The target is a bacterial DUF4160 domain-containing protein.

Target sequence: MAFNLKLPSLLAKMRWKVKIRDKERVEDPHFTIIRGTTTWRVGLRDGRFLDSGSWKDMPEDLRTVVQANLGRLRAAWDRMYPHNPVSGGEAGQDD

Starting minibinder sequence: SEEEELRLLKRQYDMIMDQKDGFMLQYQAVQAEIRRSGSASPAALRRLAILGKIIRVYEMILVIYEDEIEAREARLQ

Predicted structure:
Amino acid sequence: MAFNLKLPSLLAKMRWKVKIRDKERVEDPHFTIIRGTTTWRVGLRDGRFLDSGSWKDMPEDLRTVVQANLGRLRAAWDRMYPHNPVSGGEAGQDD
Amino acid sequence: SEEEELRLLKRQYDMIMDQKDGFMLQYQAVQAEIRRSGSASPAALRRLAILGKIIRVYEMILVIYEDEIEAREARLQ
Repeated sequence: MAFNLKLPSLLAKMRWKVKIRDKERVEDPHFTIIRGTTTWRVGLRDGRFLDSGSWKDMPEDLRTVVQANLGRLRAAWDRMYPHNPVSGGEAGQDD
Repeated sequence: SEEEELRLLKRQYDMIMDQKDGFMLQYQAVQAEIRRSGSASPAALRRLAILGKIIRVYEMILVIYEDEIEAREARLQ
């Protein structure tokens, strides 16, 4: 089951979504920004876009909401992908 | 039935996600080779660009399915 970050109503009405999908088994920790049918995948470790796009392409208030909720996004990823946690790659690979 | 149709959509969604994972693995393999060799050849960069475009198409399809699944779930509750 996916995690959907609640967005302010103006952003939601403009068709913005931020989610973590529950079946992306081969990818590093990331979340997905969606506008209509366009998507941007963003790394949870470094905040960098994994494909095309940049934070300059995003509404300022969307960037602010994401930044304020990075902890919740990271926790949601770790819950969905307990064997590939956000912090695991830097901890010396204990397992 | 509407429930059977929803189950079919979810199976199709899962199949599409699995296909994207396959292309993602190829993308990651090219990235790993670049890191191992310390440089990216023009051929490797072209391969990344093509795989990236394929993955972008899958991302769009996934959103279309997610929207349809969510709409059908809302009607069935």

All structures and binding outcomes described here are computational predictions, not measurements.

The first variant is Asp21→Met/Met24→Tyr/Ile64→Leu. Binder Asp21 and Met24 lie against target Val26 and beside Glu27, while binder Ile64 grazes target Thr37. In silico, affinity declines relative to the starting design, which remains the incumbent. All three new side chains find packing partners, but binder Glu59 loses its salt bridge to target Arg41, a loss that may outweigh the added contact.

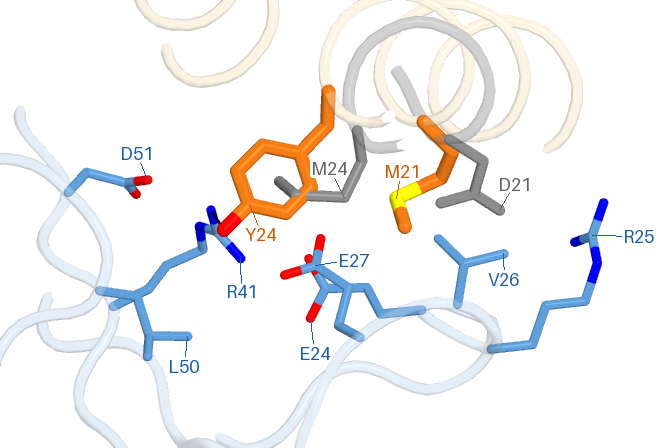
Asp21→Met/Met24→Tyr near target Glu24, Val26 and Glu27, with old side chains gray, new ones orange and target residues blue. Only one of the repeated predictions is pictured each time, with dashes for its possible hydrogen bonds; the text follows the consensus of the predictions, so the two can differ.

Leu25→Ala/Arg56→Tyr/Met60→Gln replaces a leucine resting on target Val26, an arginine bonded to target Thr39 and Asp51, and a methionine brushing target Thr37. With these substitutions, the binder is expected to bind far worse. No reliable binding pose emerges, perhaps because nonpolar packing and a salt bridge are removed together.

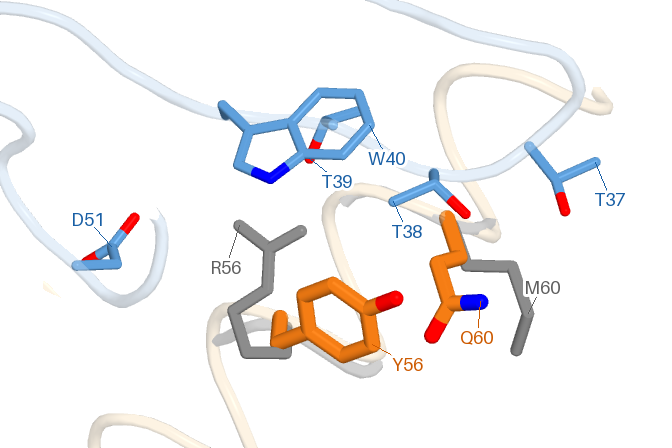
Arg56→Tyr/Met60→Gln overlaid on the incumbent's pose, near target Thr37, Thr39 and Asp51.

Leu25→Ala/Glu59→Pro/Val63→Leu alters the same leucine, a glutamate bonded to target Arg21, Arg41 and Thr39, and a valine seated on target Ile34 and Thr37. The prediction classes it as strongly affinity-reducing. The binder cannot be placed with confidence. Proline removes the charge and may distort the second helix, though its share of the loss is unknown.

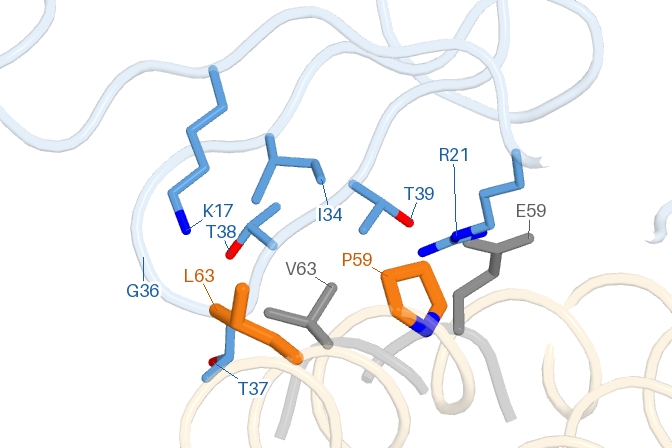
Glu59→Pro/Val63→Leu overlaid on the incumbent's pose, near target Arg21, Ile34 and Thr39.

Gln12→Glu/Gly22→Pro/Ser37→Gly changes three residues of the binder's first helix, none in steady contact with the target. Against the incumbent, this variant is predicted to bind better, and all three substitutions are carried forward. The new residues also lack steady contacts, but binder Asp21 gains a salt bridge to target Arg25, and binder Met24 and Tyr27 settle against target Arg41 and Asp51, respectively. A change in the helix's shape or seating could be responsible, though no single substitution can be credited.

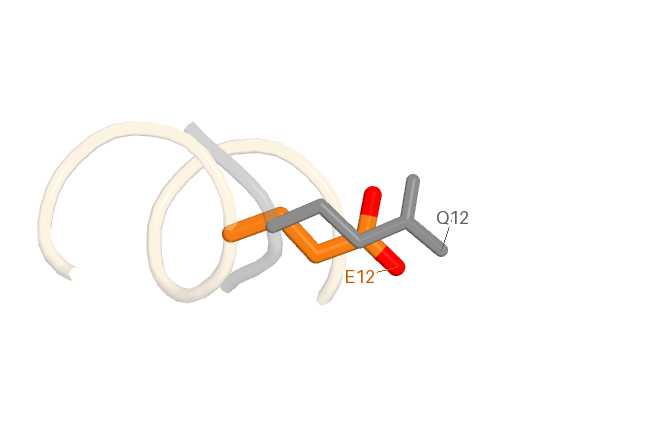
Gln12→Glu, with no target residue near enough to be drawn.

In Tyr27→Phe/Glu59→Asp/Asp67→Gln, the original tyrosine touches target Asp51, the glutamate pairs with target Arg21 and Arg41, and the aspartate pairs with target Lys17. Computed affinity falls far below the incumbent's, and the complex has no dependable geometry. Shortening one acid and neutralizing another probably weakens the match to the target's basic residues.

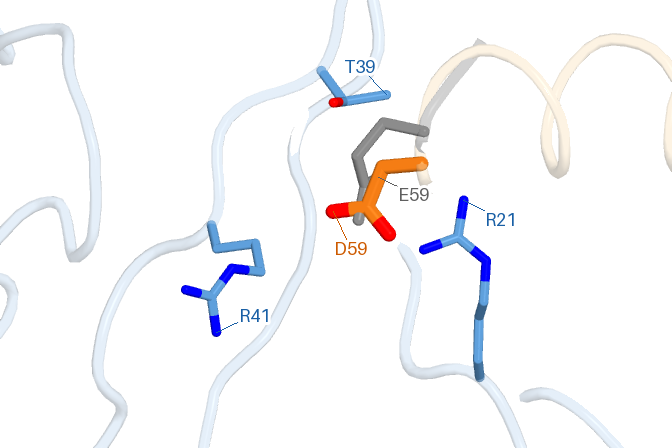
Glu59→Asp beside target Arg21, Thr39 and Arg41.

Val63→Thr, on its own, exchanges a methyl for a hydroxyl in the side chain lying on target Ile34 and Thr37. With threonine in place, the binder is expected to bind much more weakly. Thr63 gives up that packing and hydrogen-bonds to target Arg21. Here, neither this bond nor a regained salt bridge from binder Lys20 to target Glu24 appears to repay the lost nonpolar contact.

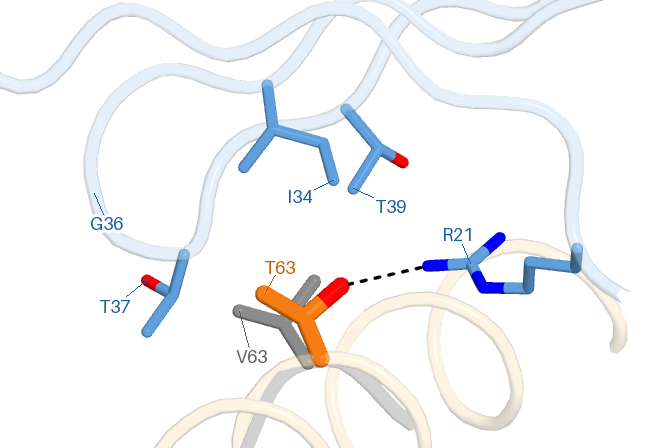
Val63→Thr among target Arg21, Ile34 and Thr37.

Ile16→Leu/Met24→Val/Val63→Thr repeats that substitution while changing an isoleucine with no steady target contact and a methionine spanning target Val26, Glu27 and Arg41. The combination is modelled as strongly affinity-reducing. Binder Thr63 bonds to target Arg21 and keeps Ile34 but not Thr37, and binder Val24 falls short of target Arg41. Binder Tyr27, Glu59 and Leu62 also lose contacts, suggesting a generally looser fit.

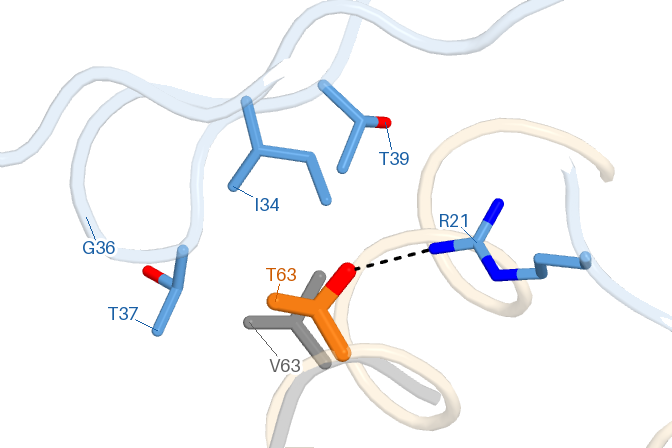
Val63→Thr in the triple variant, with target Arg21, Ile34 and Thr37.

Lys20→Tyr/Val63→Glu/Glu70→Asp replaces a lysine near the like-charged target Arg21, the valine on target Ile34 and Thr37, and a glutamate paired with target Lys19. Compared with the incumbent, it is predicted to bind far worse. No convincing complex forms in the model. One plausible cost is stripping water from a carboxylate placed against the target's isoleucine.

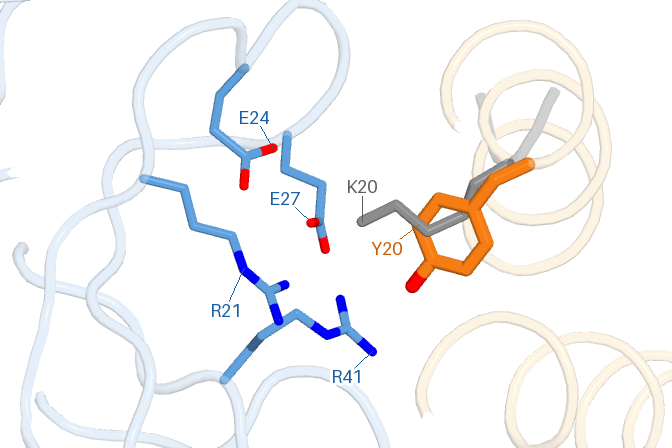
Lys20→Tyr superimposed on the incumbent's pose, near target Arg21, Glu24 and Glu27.

Gln31→Arg lengthens a binder residue that only skims target Leu50. In silico, affinity is about level with the incumbent's, and the substitution is not retained. The arginine hydrogen-bonds to the backbone of target Leu50. Such a peripheral bond may gain little because it replaces bonds to water.

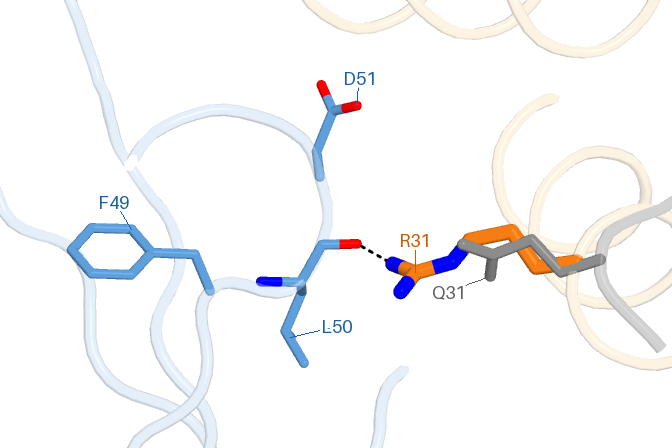
Gln31→Arg beside target Phe49, Leu50 and Asp51.

Asp67→Tyr puts an aromatic ring where the binder has a salt bridge to target Lys17. This binder is expected to hold the target far less well. The tyrosine lies against target Lys17 and Gly36 and bonds to the glycine's backbone, but the ion pair is gone, and binder Met24 and Val63 lose touch with target Val26 and Thr37, respectively. The ring seems to gain its contacts at the expense of both charge pairing and the wider fit.

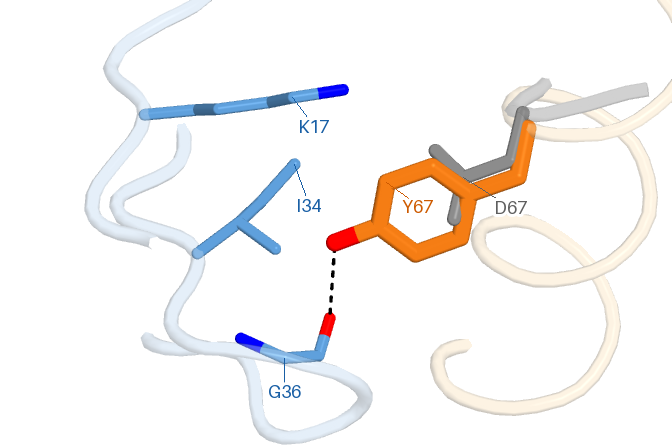
Asp67→Tyr with target Lys17, Ile34 and Gly36.

Arg56→Tyr/Val63→Met/Glu73→Ala changes the valine on target Ile34 and Thr37, along with an arginine and a glutamate that in the incumbent just reach target Ser52 and Met1. The calculation marks it as strongly affinity-reducing and yields no trustworthy pose. Methionine may be too long for the valine's site, although the other substitutions could contribute.

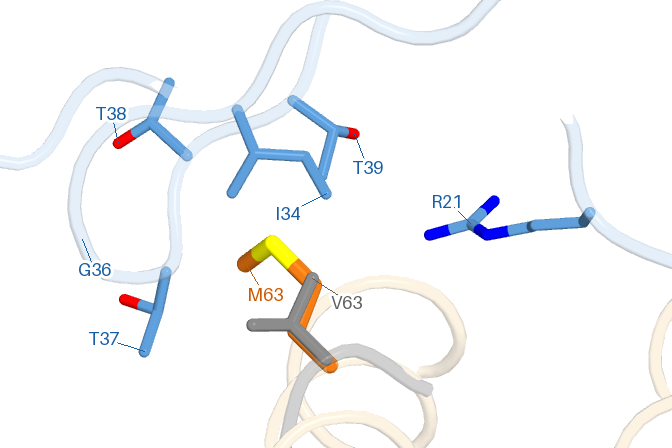
Val63→Met superimposed on the incumbent's pose, near target Arg21, Ile34 and Thr37.

Glu12→Gln/Met24→Ile/Val63→Thr restores a glutamine away from the interface and replaces both the methionine on target Val26, Glu27 and Arg41 and the same valine. Predicted binding is far weaker than the incumbent's. The pose is uncertain, so contacts offer no explanation, but two packing sites may be disturbed at once.

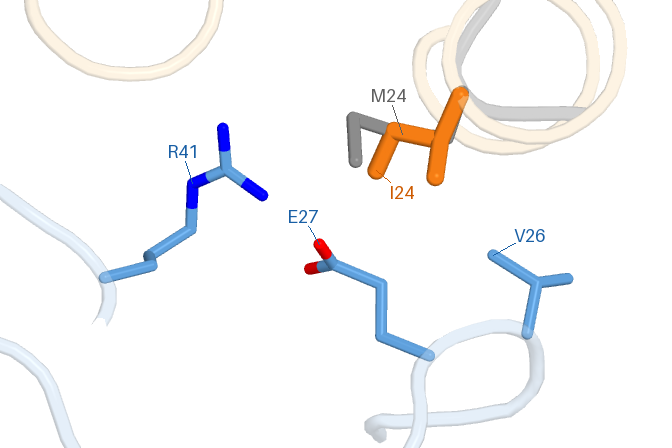
Met24→Ile overlaid on the incumbent's pose, near target Val26, Glu27 and Arg41.

Asp18→Arg reverses the charge of a binder residue salt-bridged to target Arg25. Computed affinity improves, and this variant becomes the incumbent. The new arginine lies against target Arg25 despite their like charges, while binder Asp14 shifts its salt bridge from target Lys23 to Arg25. Arginines can stack, and the nearby carboxylate may offset their repulsion.

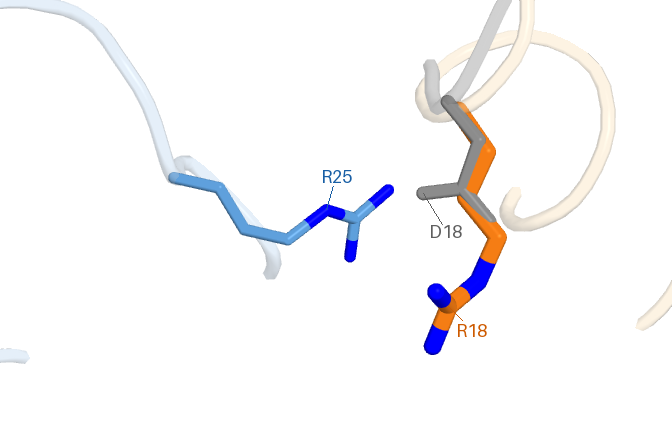
Asp18→Arg beside target Arg25.

Arg18→Lys/Gln28→Arg/Val63→Met replaces that arginine, a glutamine bonded to the backbone of target Val26, and the valine on target Ile34 and Thr37. So altered, the binder is expected to bind far worse, and it finds no well-defined position. Crowding at binder position 63 is again possible, but cannot be separated from the changes to the first helix.

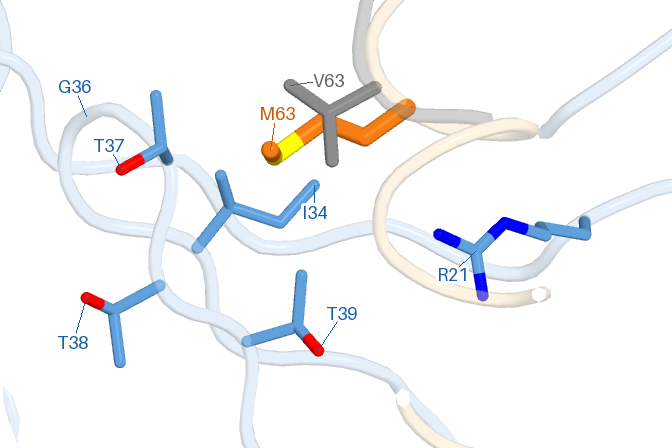
Val63→Met among target Arg21, Ile34 and Thr37.

In Asp14→Tyr/Met17→Gln/Val63→Thr, the outgoing aspartate contacts target Lys23 and Arg25, the methionine touches target Glu24, and the valine sits on target Ile34 and Thr37. The set is predicted to be affinity-enhancing and is carried forward. Binder Tyr14 lies along target Asp22 and Lys23 and hydrogen-bonds to the former, while binder Gln17 and Arg18 bond to the backbones of target Asp22 and Lys23, respectively. This time Thr63 preserves both of the valine's packing contacts. Since threonine alone was unfavorable in an earlier incumbent, the gain plausibly comes from the new bonds to the target's loop, with threonine tolerated in this setting.

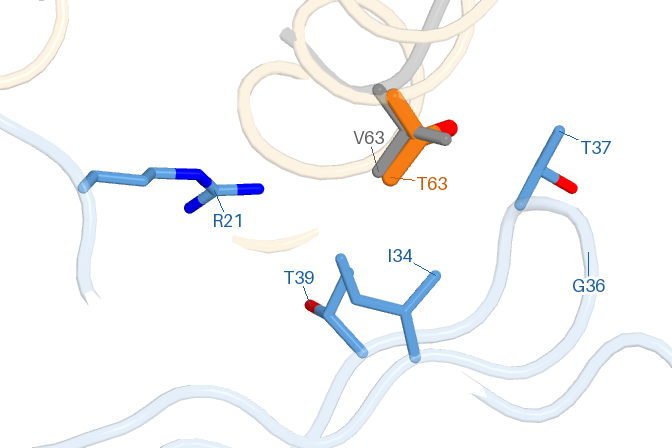
Val63→Thr near target Ile34, Thr37 and Thr39.

Leu62→Glu introduces an acid where the binder's leucine leans on target Arg21. In silico, affinity declines relative to the incumbent. The glutamate keeps that contact and adds a salt bridge to it, but also approaches target Glu24. Repulsion and the cost of desolvation may outweigh this ion pair and those gained elsewhere.

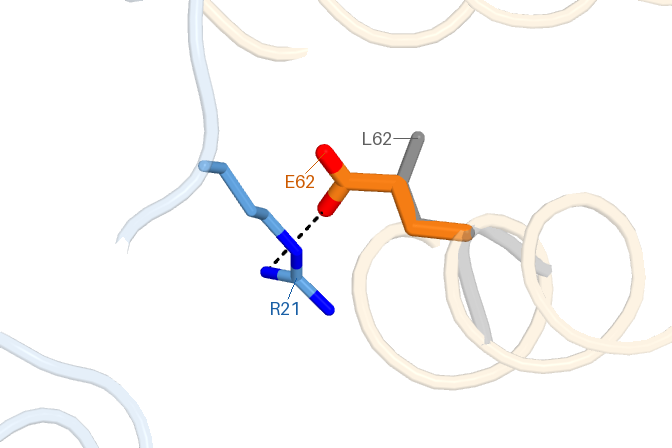
Leu62→Glu beside target Arg21.

Gln28→Phe/Glu59→Lys/Thr63→Val changes the glutamine bonded to the backbone of target Val26, the glutamate engaging target Arg21 and Thr39, and the threonine on target Ile34 and Thr37. With these in place, binding is expected to be far weaker, and no credible pose results. Valine served in earlier incumbents, so suspicion falls on the lysine facing a target arginine and on the loss of the glutamine's hydrogen bond.

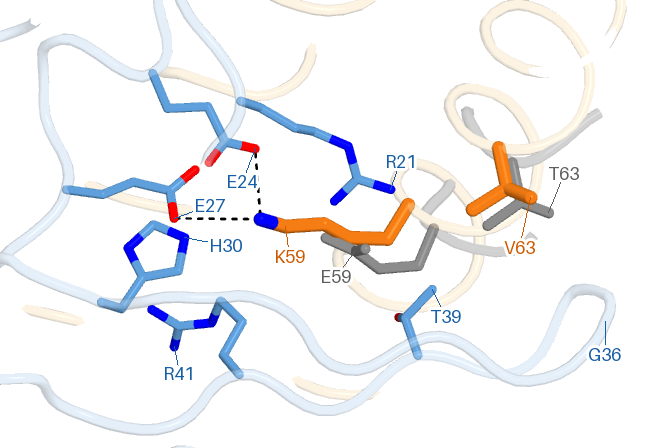
Glu59→Lys/Thr63→Val near target Arg21, Thr39 and Arg41.

Asp21→Pro/Glu59→Lys/Ile64→Phe combines the same charge reversal with changes to an aspartate on target Val26 and an isoleucine at the edge of target Thr37. It is modelled as strongly affinity-reducing, with the binder's placement unresolved. Charge repulsion is again a likely contributor, and a second consecutive proline may further strain the first helix.

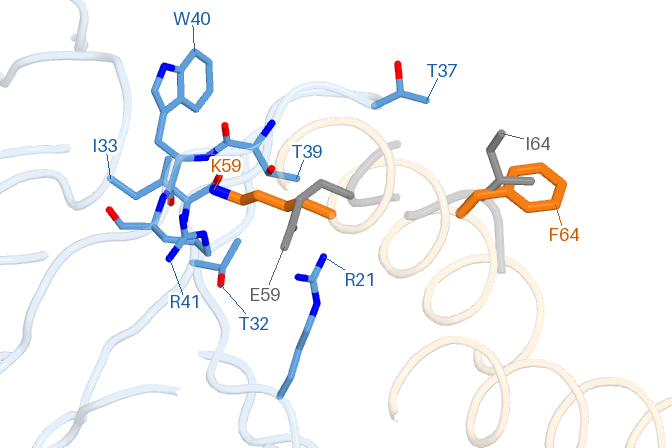
Glu59→Lys/Ile64→Phe superimposed on the incumbent's pose, near target Arg21, Thr37 and Arg41.

The best design overall carries Gln12→Glu/Asp14→Tyr/Met17→Gln/Asp18→Arg/Gly22→Pro/Ser37→Gly/Val63→Thr. It is predicted to bind far better than the starting design, through a confidently modelled interface.

Final sequence: SEEEELRLLKREYYMIQRQKDPFMLQYQAVQAEIRRGGSASPAALRRLAILGKIIRVYEMILTIYEDEIEAREARLQ

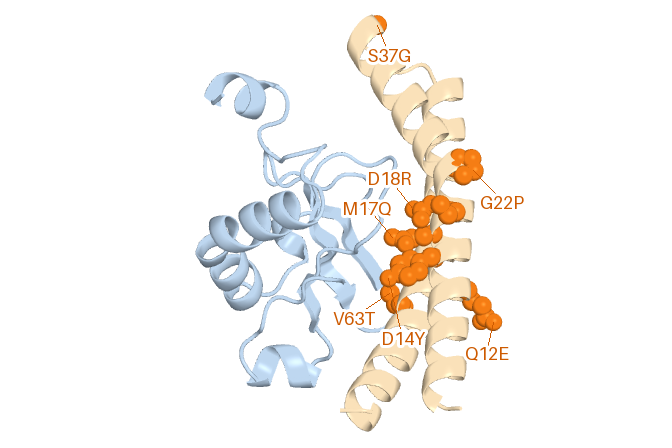
The final complex, with the target pale blue, the binder pale orange and side chains that differ from the start shown as orange spheres.

The predictions favor a binder whose first helix follows the target's loop from Asp22 to Glu27. Binder Tyr14, Gln17, Arg18 and Gln28 supply hydrogen bonds, mostly to the loop's backbone, while binder Asp21, Met24 and Leu25 cover target Val26. A long, flexible nonpolar side chain appears to suit position 24, where it also reaches target Arg41. Among the retained substitutions, only Arg18 shows its predicted benefit in isolation; the others are supported as groups.

On the second helix, the predictions favor acids at binder positions 59, 66, 67 and 70, facing target Lys17, Lys19 and Arg21, and leucine over glutamate at position 62. Position 63 appears to need a small branched side chain that stays against target Ile34 and Thr37, either valine or, where the rest of the interface preserves that packing, threonine. Every variant with a larger residue there, or without Glu59, is predicted to bind far worse, although each carries other substitutions too. The models argue against such changes, against an aromatic ring in place of binder Asp67, and against adding a hydrogen bond or salt bridge at the price of existing packing or a new like-charge neighbor left uncompensated.